A histidine on a loop, followed directly by a tryptophan and a phenylalanine, marks this site on a bacterial 4a-hydroxytetrahydrobiopterin dehydratase. The binder is a helical minibinder of 63 residues. All structures and outcomes here are computed rather than measured.

Target sequence: MEVIPIEQLENYLADMKHWFIEGSSITKNYVFPNFKDAISFVNKIADLAEKENHHPDIKIFNYRNVTISLSTHSAGGVTEKDINFAKSVDSLY

Starting binder: QYNYYYRLQAYYYRQYYENDGNEEIVYEFLRKVQQLLEQGELTEEDERILRLAQRYFRRNFLA

Structure prediction before any mutation:
């Protein structure tokens, strides 16, 4: 599984609204009406992560924000696996 | 190792949400980018990154 070169990654993200390049990862922030909805979203991502055996970094802050960061650690950057996972997360939102 | 301007973009992205979607943070970033582009001392790659960031912020955070 190969790291996506930066210019190709930018092309992927052109069609993935609110995702951005951060270090060796891609990151997106989701906003919810309340804390329970934010937690519910995190639990859905957890189910997806276990199913795909691919685990994002997840942060909840300011009670209703959920930040998701994705990379493939064994590859040292963003791969197609991360892109596909990100699209699946967007489908859960 | 990734370009300073990607880090600057990421900083303002996070500040936006940490300040509860404050659009003034977007305008502050856009003003800073415009000033850098007008100085004319950027490499071609840095200029490309900053122009992409302008498009990204306008598209994603402004009406």

Mutations are always in the binder. Each variant is made from, and compared with, the best design so far, called the template.

## Variant 1

What is the verdict on Y13F with E18D?

Prediction: Unfavourable; binding goes down. In binder helix 1, Y13 hydrogen-bonds to the target backbone at H18 and N29, while E18 rests on target F61. The mutations remove a hydroxyl and shorten an acid, but the variant cannot be placed reliably, so the cause is unclear.

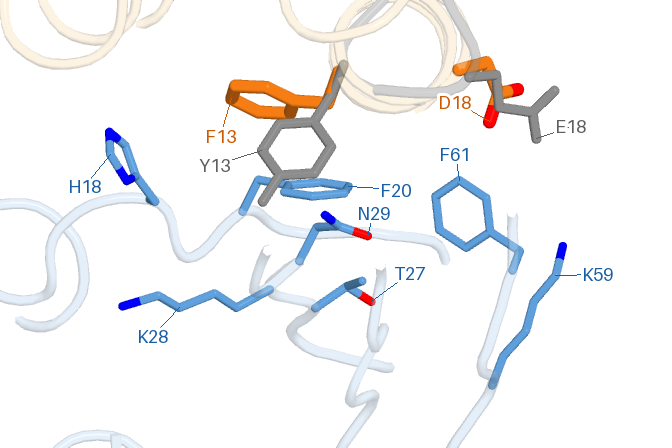
Y13F and E18D, with old side chains gray, new ones orange and target residues, including H18, N29 and F61, blue. In every panel, a dashed line is a polar contact in that particular model; only those that persist from model to model count as bonds in the text.

## Variant 2

Do E18I, R48F and N60R make the association less stable?

Prediction: Yes, it becomes less stable. In binder helix 3, position 48 trades a salt bridge with target E10 for contact with I6, and position 60 loses its hydrogen bond to the target H18 backbone. Binder I18 still meets target F61, but the pose shifts and binder Y6 leaves its original partners.

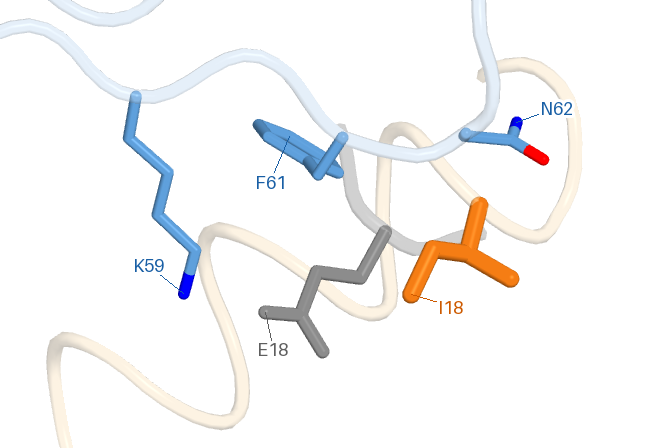
E18I beside target K59, F61 and N62.

## Variant 3

Is the E18K, R48Y variant a poorer binder than the template?

Prediction: Yes, a far poorer one, with no dependable pose. The charge beside target F61 is reversed and the positive partner of target E10 is removed; either could be responsible.

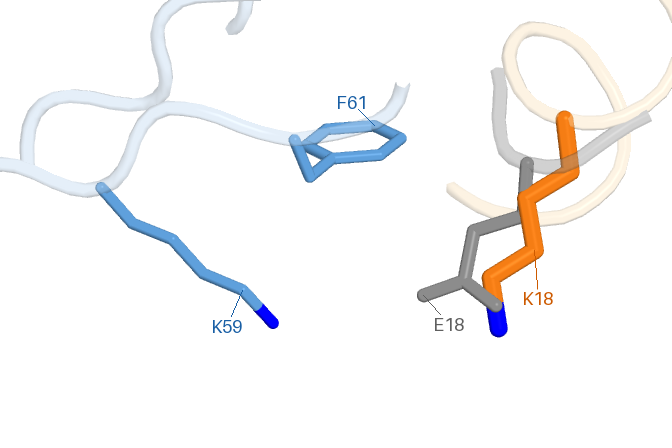
E18K near target K59 and F61.

## Variant 4

Does binding survive Y6F, Y17F and E18L intact?

Prediction: No, it weakens. Without its hydroxyl, binder residue 6 cannot hydrogen-bond to target E10. The pose shifts, moving the ring at 17 from target N29 and V31 to H18, and binder Y13 loses its bonds to the target backbone. Binder L18 stays on target F61.

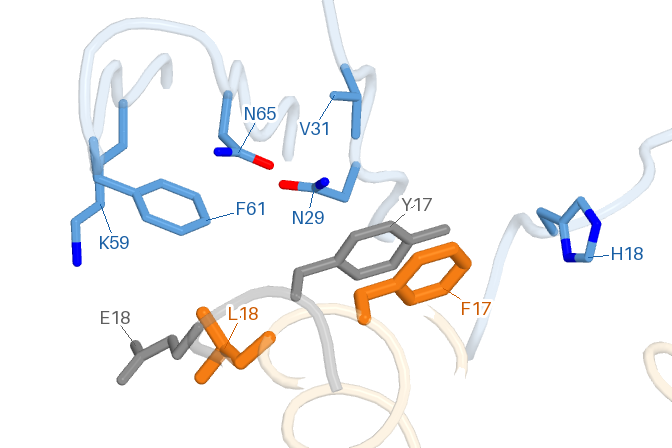
Y17F and E18L with target H18, N29, V31 and F61.

## Variant 5

Is Y6L better, worse or the same for binding?

Prediction: Worse. This helix 1 tyrosine covers target I6 and I21 and hydrogen-bonds to E10, whereas leucine reaches only I6. The spot appears to suit a long ring with a polar tip.

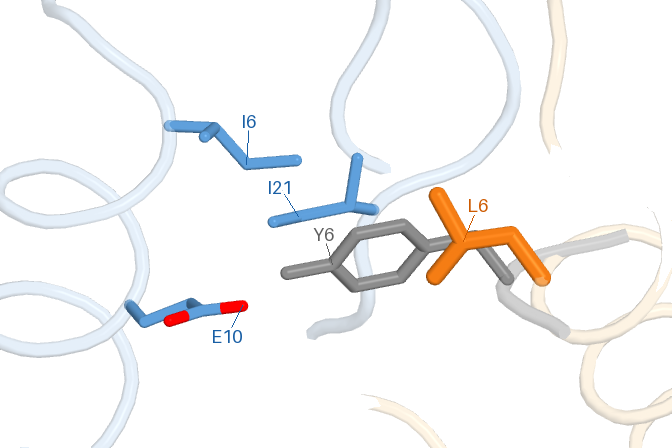
Y6L beside target I6, E10 and I21.

## Variant 6

Would Y2F, Y13E and Y17A compromise the binder's hold?

Prediction: Yes, severely, and no trustworthy pose remains. Binder Y2 only grazes target G23, but Y13 and Y17 together cover target F20, N29 and V31. Losing those two rings is a plausible cause, though neither mutation is isolated.

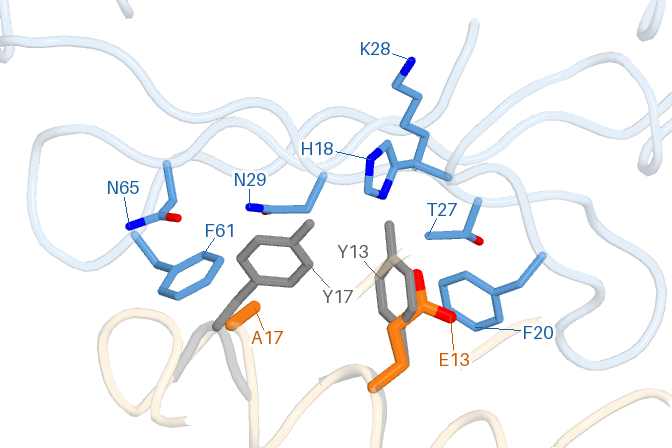
Y13E and Y17A laid onto the template's pose, near target H18, F20 and N29.

## Variant 7

What verdict do R14H, V33A and L52M earn?

Prediction: Favourable; binding goes up, and all three enter the template. In helix 1, position 14 exchanges a salt bridge with target E22 for a hydrogen bond and ring packing against target F20 and E22. Binder M52 lies on target E10 as leucine did, and position 33, in helix 2, has no lasting target contact. Binder Y13 loses its bonds to the target backbone, while Y56 gains one at target L13. The histidine's packing may help, but the gain belongs to the set.

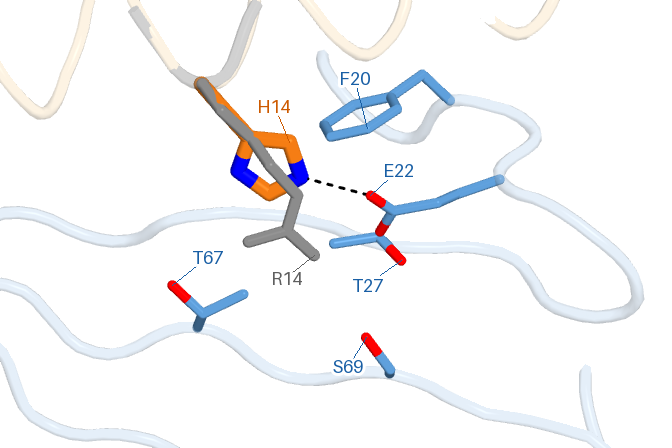
R14H beside target F20, E22 and T27.

## Variant 8

Does R48M make the association less stable?

Prediction: Yes, stability falls. Arginine forms a salt bridge with target E10, while uncharged methionine finds no consistent partner. This suggests that the acidic target helix favours a positive charge opposite it.

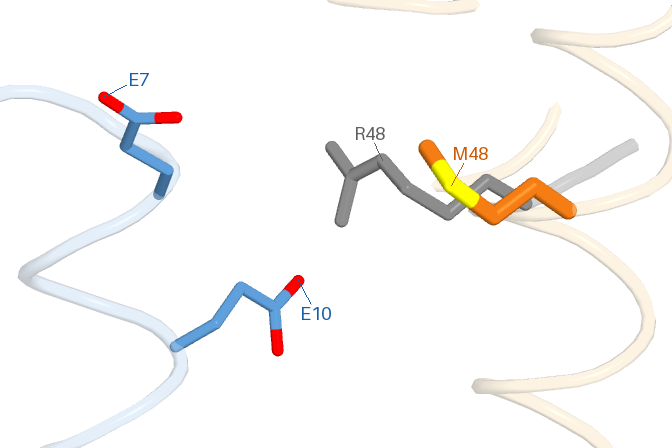
R48M near target E7 and E10.

## Variant 9

Is the R48S, Y56R variant a poorer binder than the template?

Prediction: Yes, much poorer, and its position on the target is uncertain. Serine cannot form the salt bridge to target E10. Arginine at 56, in helix 3, puts a charge where a ring lay against target L13 and W19, probably a poor match for those nonpolar groups.

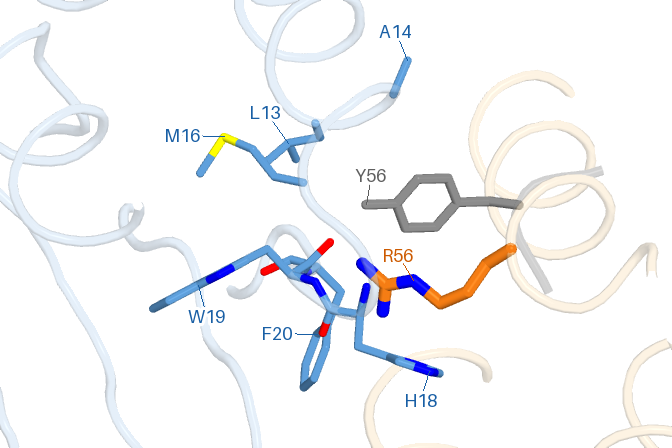
Y56R laid onto the template's pose, near target L13, W19 and F20.

## Variant 10

Does binding survive M52F intact?

Prediction: Yes, and it improves greatly, so F52 joins the template. Both side chains lie against target E10, but binder Y13 and Y56 each gain a hydrogen bond to target H18. A rigid ring may seat helix 3 better than flexible methionine or smaller leucine, although the contacts do not fully explain so large a gain.

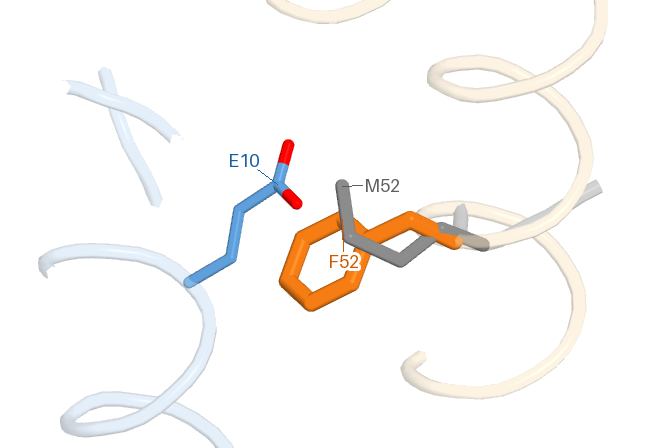
M52F beside target E10.

## Variant 11

Is Y17K better, worse or the same as the template?

Prediction: Far worse, with no reliable placement. Tyrosine spreads across N29 and V31 on a target strand, a surface that slender, charged lysine probably covers poorly.

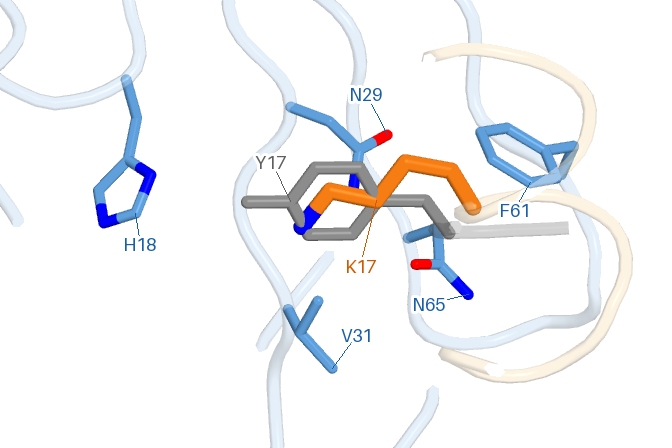
Y17K near target N29, V31 and F61.

## Variant 12

Would Y6K and H14N loosen the binder's hold?

Prediction: Yes, greatly, leaving the pose unresolved. In the template, Y6 hydrogen-bonds to target E10 and H14 to target E22, and both rings also touch nonpolar side chains. Removing both at once leaves their separate costs unknown.

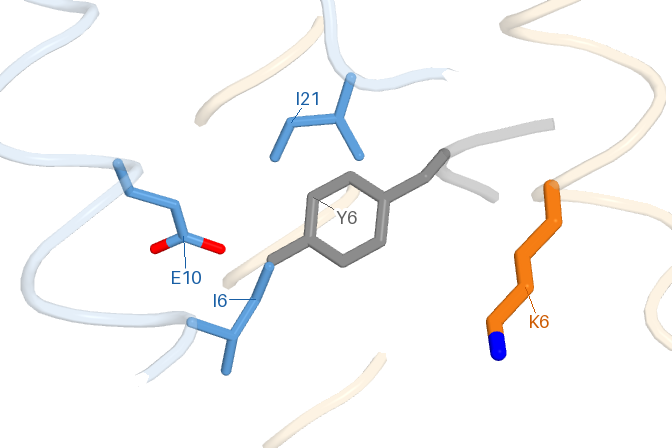
Y6K laid onto the template's pose, with target I6, E10 and I21.

## Variant 13

What is the verdict on Y2W, E18R and N60D?

Prediction: Very unfavourable; binding drops sharply and no convincing pose emerges. Binder Y2, against target I6, I21 and G23, grows bulkier, the charge beside target F61 flips, and an acid replaces the amide at target K17 and H18. Any of these could contribute.

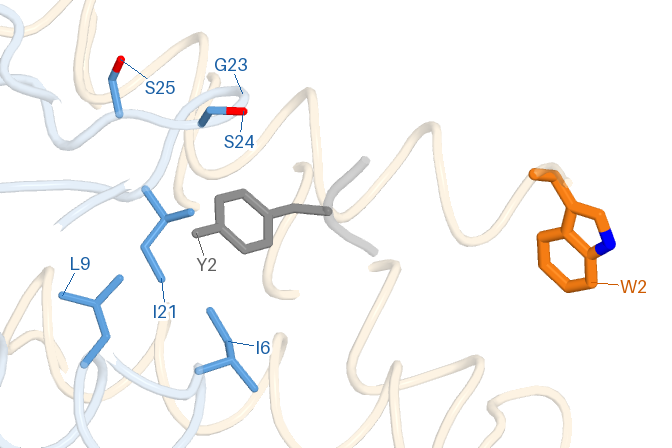
Y2W laid onto the template's pose, near target I6, I21 and G23.

## Variant 14

Do E18A and N60L destabilise the association?

Prediction: Yes, it becomes far less stable. Alanine hardly reaches target F61. Leucine still meets target K17 and H18, but the hydrogen bond from its backbone to H18 disappears, and binder Y13 also lets go of that histidine.

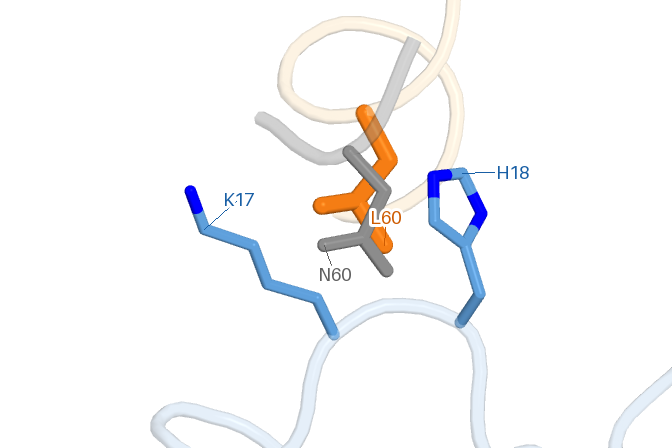
N60L beside target K17 and H18.

## Variant 15

Is the I49L variant a poorer binder than the template?

Prediction: Yes, a poorer binder. Either side chain at this helix 3 position merely brushes target E10, so the contacts do not explain the loss.

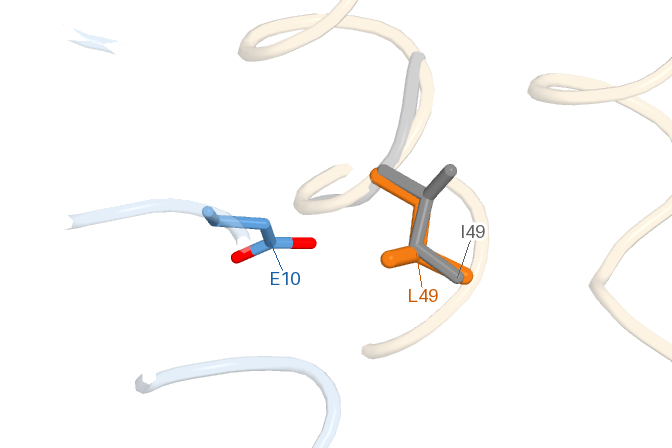
I49L near target E10.

## Variant 16

Does binding survive N60S intact?

Prediction: No, it weakens greatly. Serine keeps the packing and backbone hydrogen bond with target H18 but no longer reaches K17. Elsewhere, binder D20 loses its salt bridge to target R64. Asparagine's size and polarity may together help settle the binder against this loop.

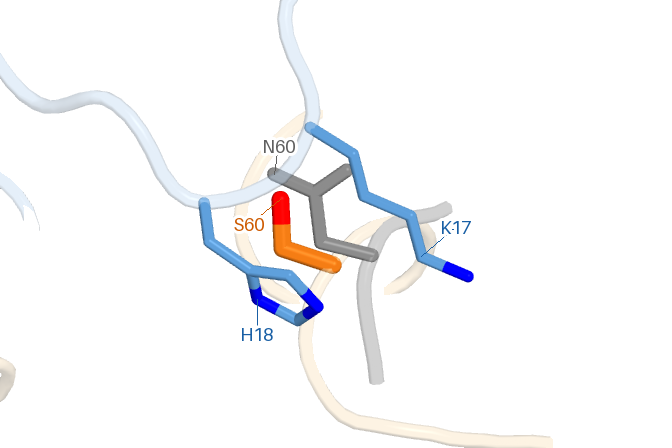
N60S with target K17 and H18.

## Variant 17

Is D20E with Y56F better, worse or the same for binding?

Prediction: Better, and both mutations enter the template. In a binder loop, E20 keeps the hydrogen bond to target N62 and the salt bridge to R64. Binder F56 gives up tyrosine's hydrogen bonds to the target backbone but adds target F20 to its contacts with L13 and W19. Binder N60 gains a bond to the target H18 backbone. Neither mutation can be credited alone.

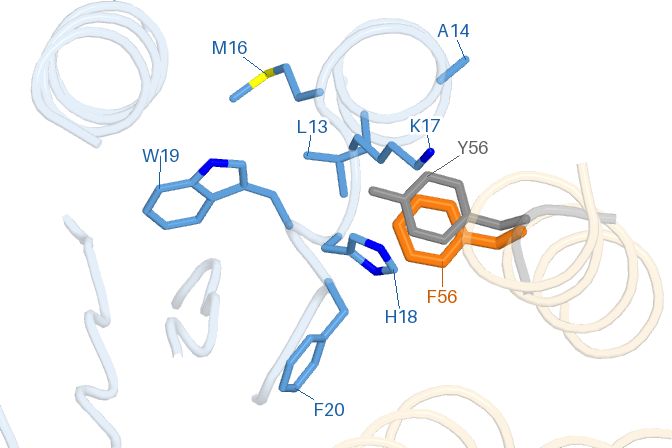
Y56F among target L13, H18, W19 and F20.

## Variant 18

Would Y17H compromise the binder's hold?

Prediction: Yes, severely. Histidine gains a hydrogen bond to target N29 but loses V31, and binder Y13 switches from target H18 to N29. As with lysine, the loss of tyrosine's broad ring seems costly, and a new hydrogen bond does not make up for it.

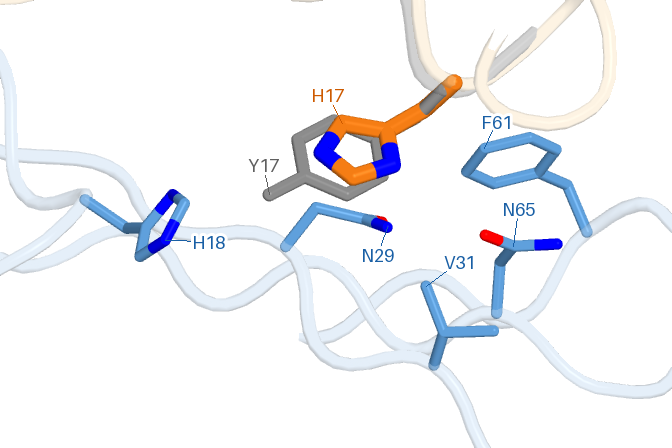
Y17H near target H18, N29 and V31.

## Variant 19

What verdict do Q9M and F56Y earn?

Prediction: Neutral; binding is about flat, and the template stays. Position 9, in helix 1, only skims target F20 and I21 either way. Binder Y56 regains its bonds to the target backbone but leaves F20, and binder N60 loses its bond to the target H18 backbone. Both rings seem acceptable at 56, unless Q9M masks a difference.

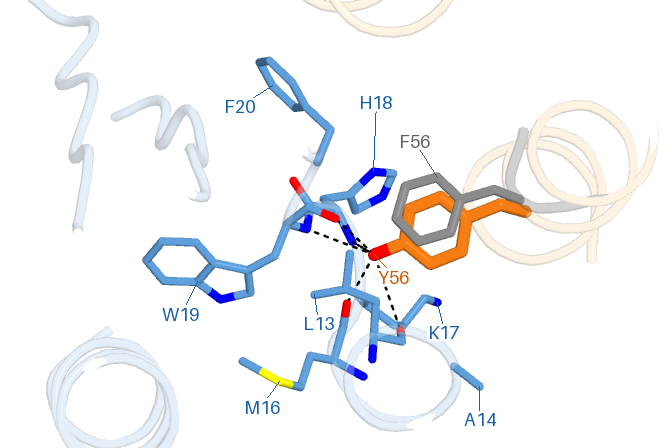
F56Y among target L13, H18, W19 and F20.

## What the target wants

The best design is variant 17, predicted to bind far better than the start. It carries R14H, D20E, V33A, L52F and Y56F.

Final binder: QYNYYYRLQAYYYHQYYENEGNEEIVYEFLRKAQQLLEQGELTEEDERILRFAQRFFRRNFLA

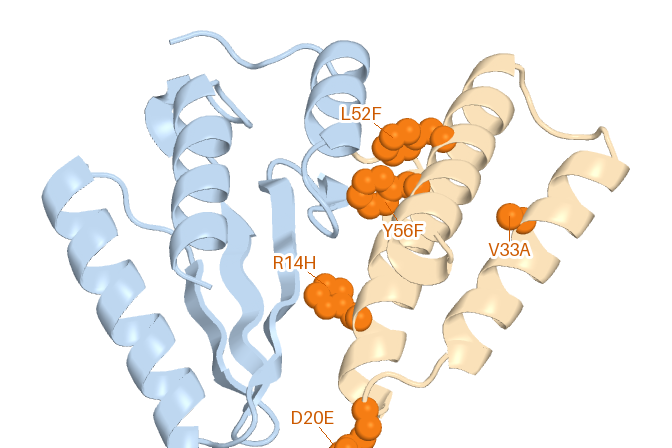
The final complex, with the target pale blue, the binder pale orange and side chains that differ from the start as orange spheres.

The predictions favour a row of rings along binder helix 1: tyrosine at 6 for target I6, I21 and E10, and tyrosine at 17 for target N29 and V31. Tyrosine at 13 and histidine at 14 cover target H18, F20 and E22, though their support comes only from combined mutations.

On helix 3, they favour arginine at 48 opposite target E7 and E10, isoleucine at 49, and phenylalanine at 52, the clearest single gain. Position 56 suits phenylalanine or tyrosine against target L13 and W19, and position 60 suits asparagine at target K17 and H18. An acid at binder position 20 pairs with target R64. Glutamate is the safest choice at 18, since every variant replacing it fares worse, always alongside other mutations.

The predictions argue against replacing interface rings with small or charged side chains, removing the charge at 48, or shortening the side chain at 60.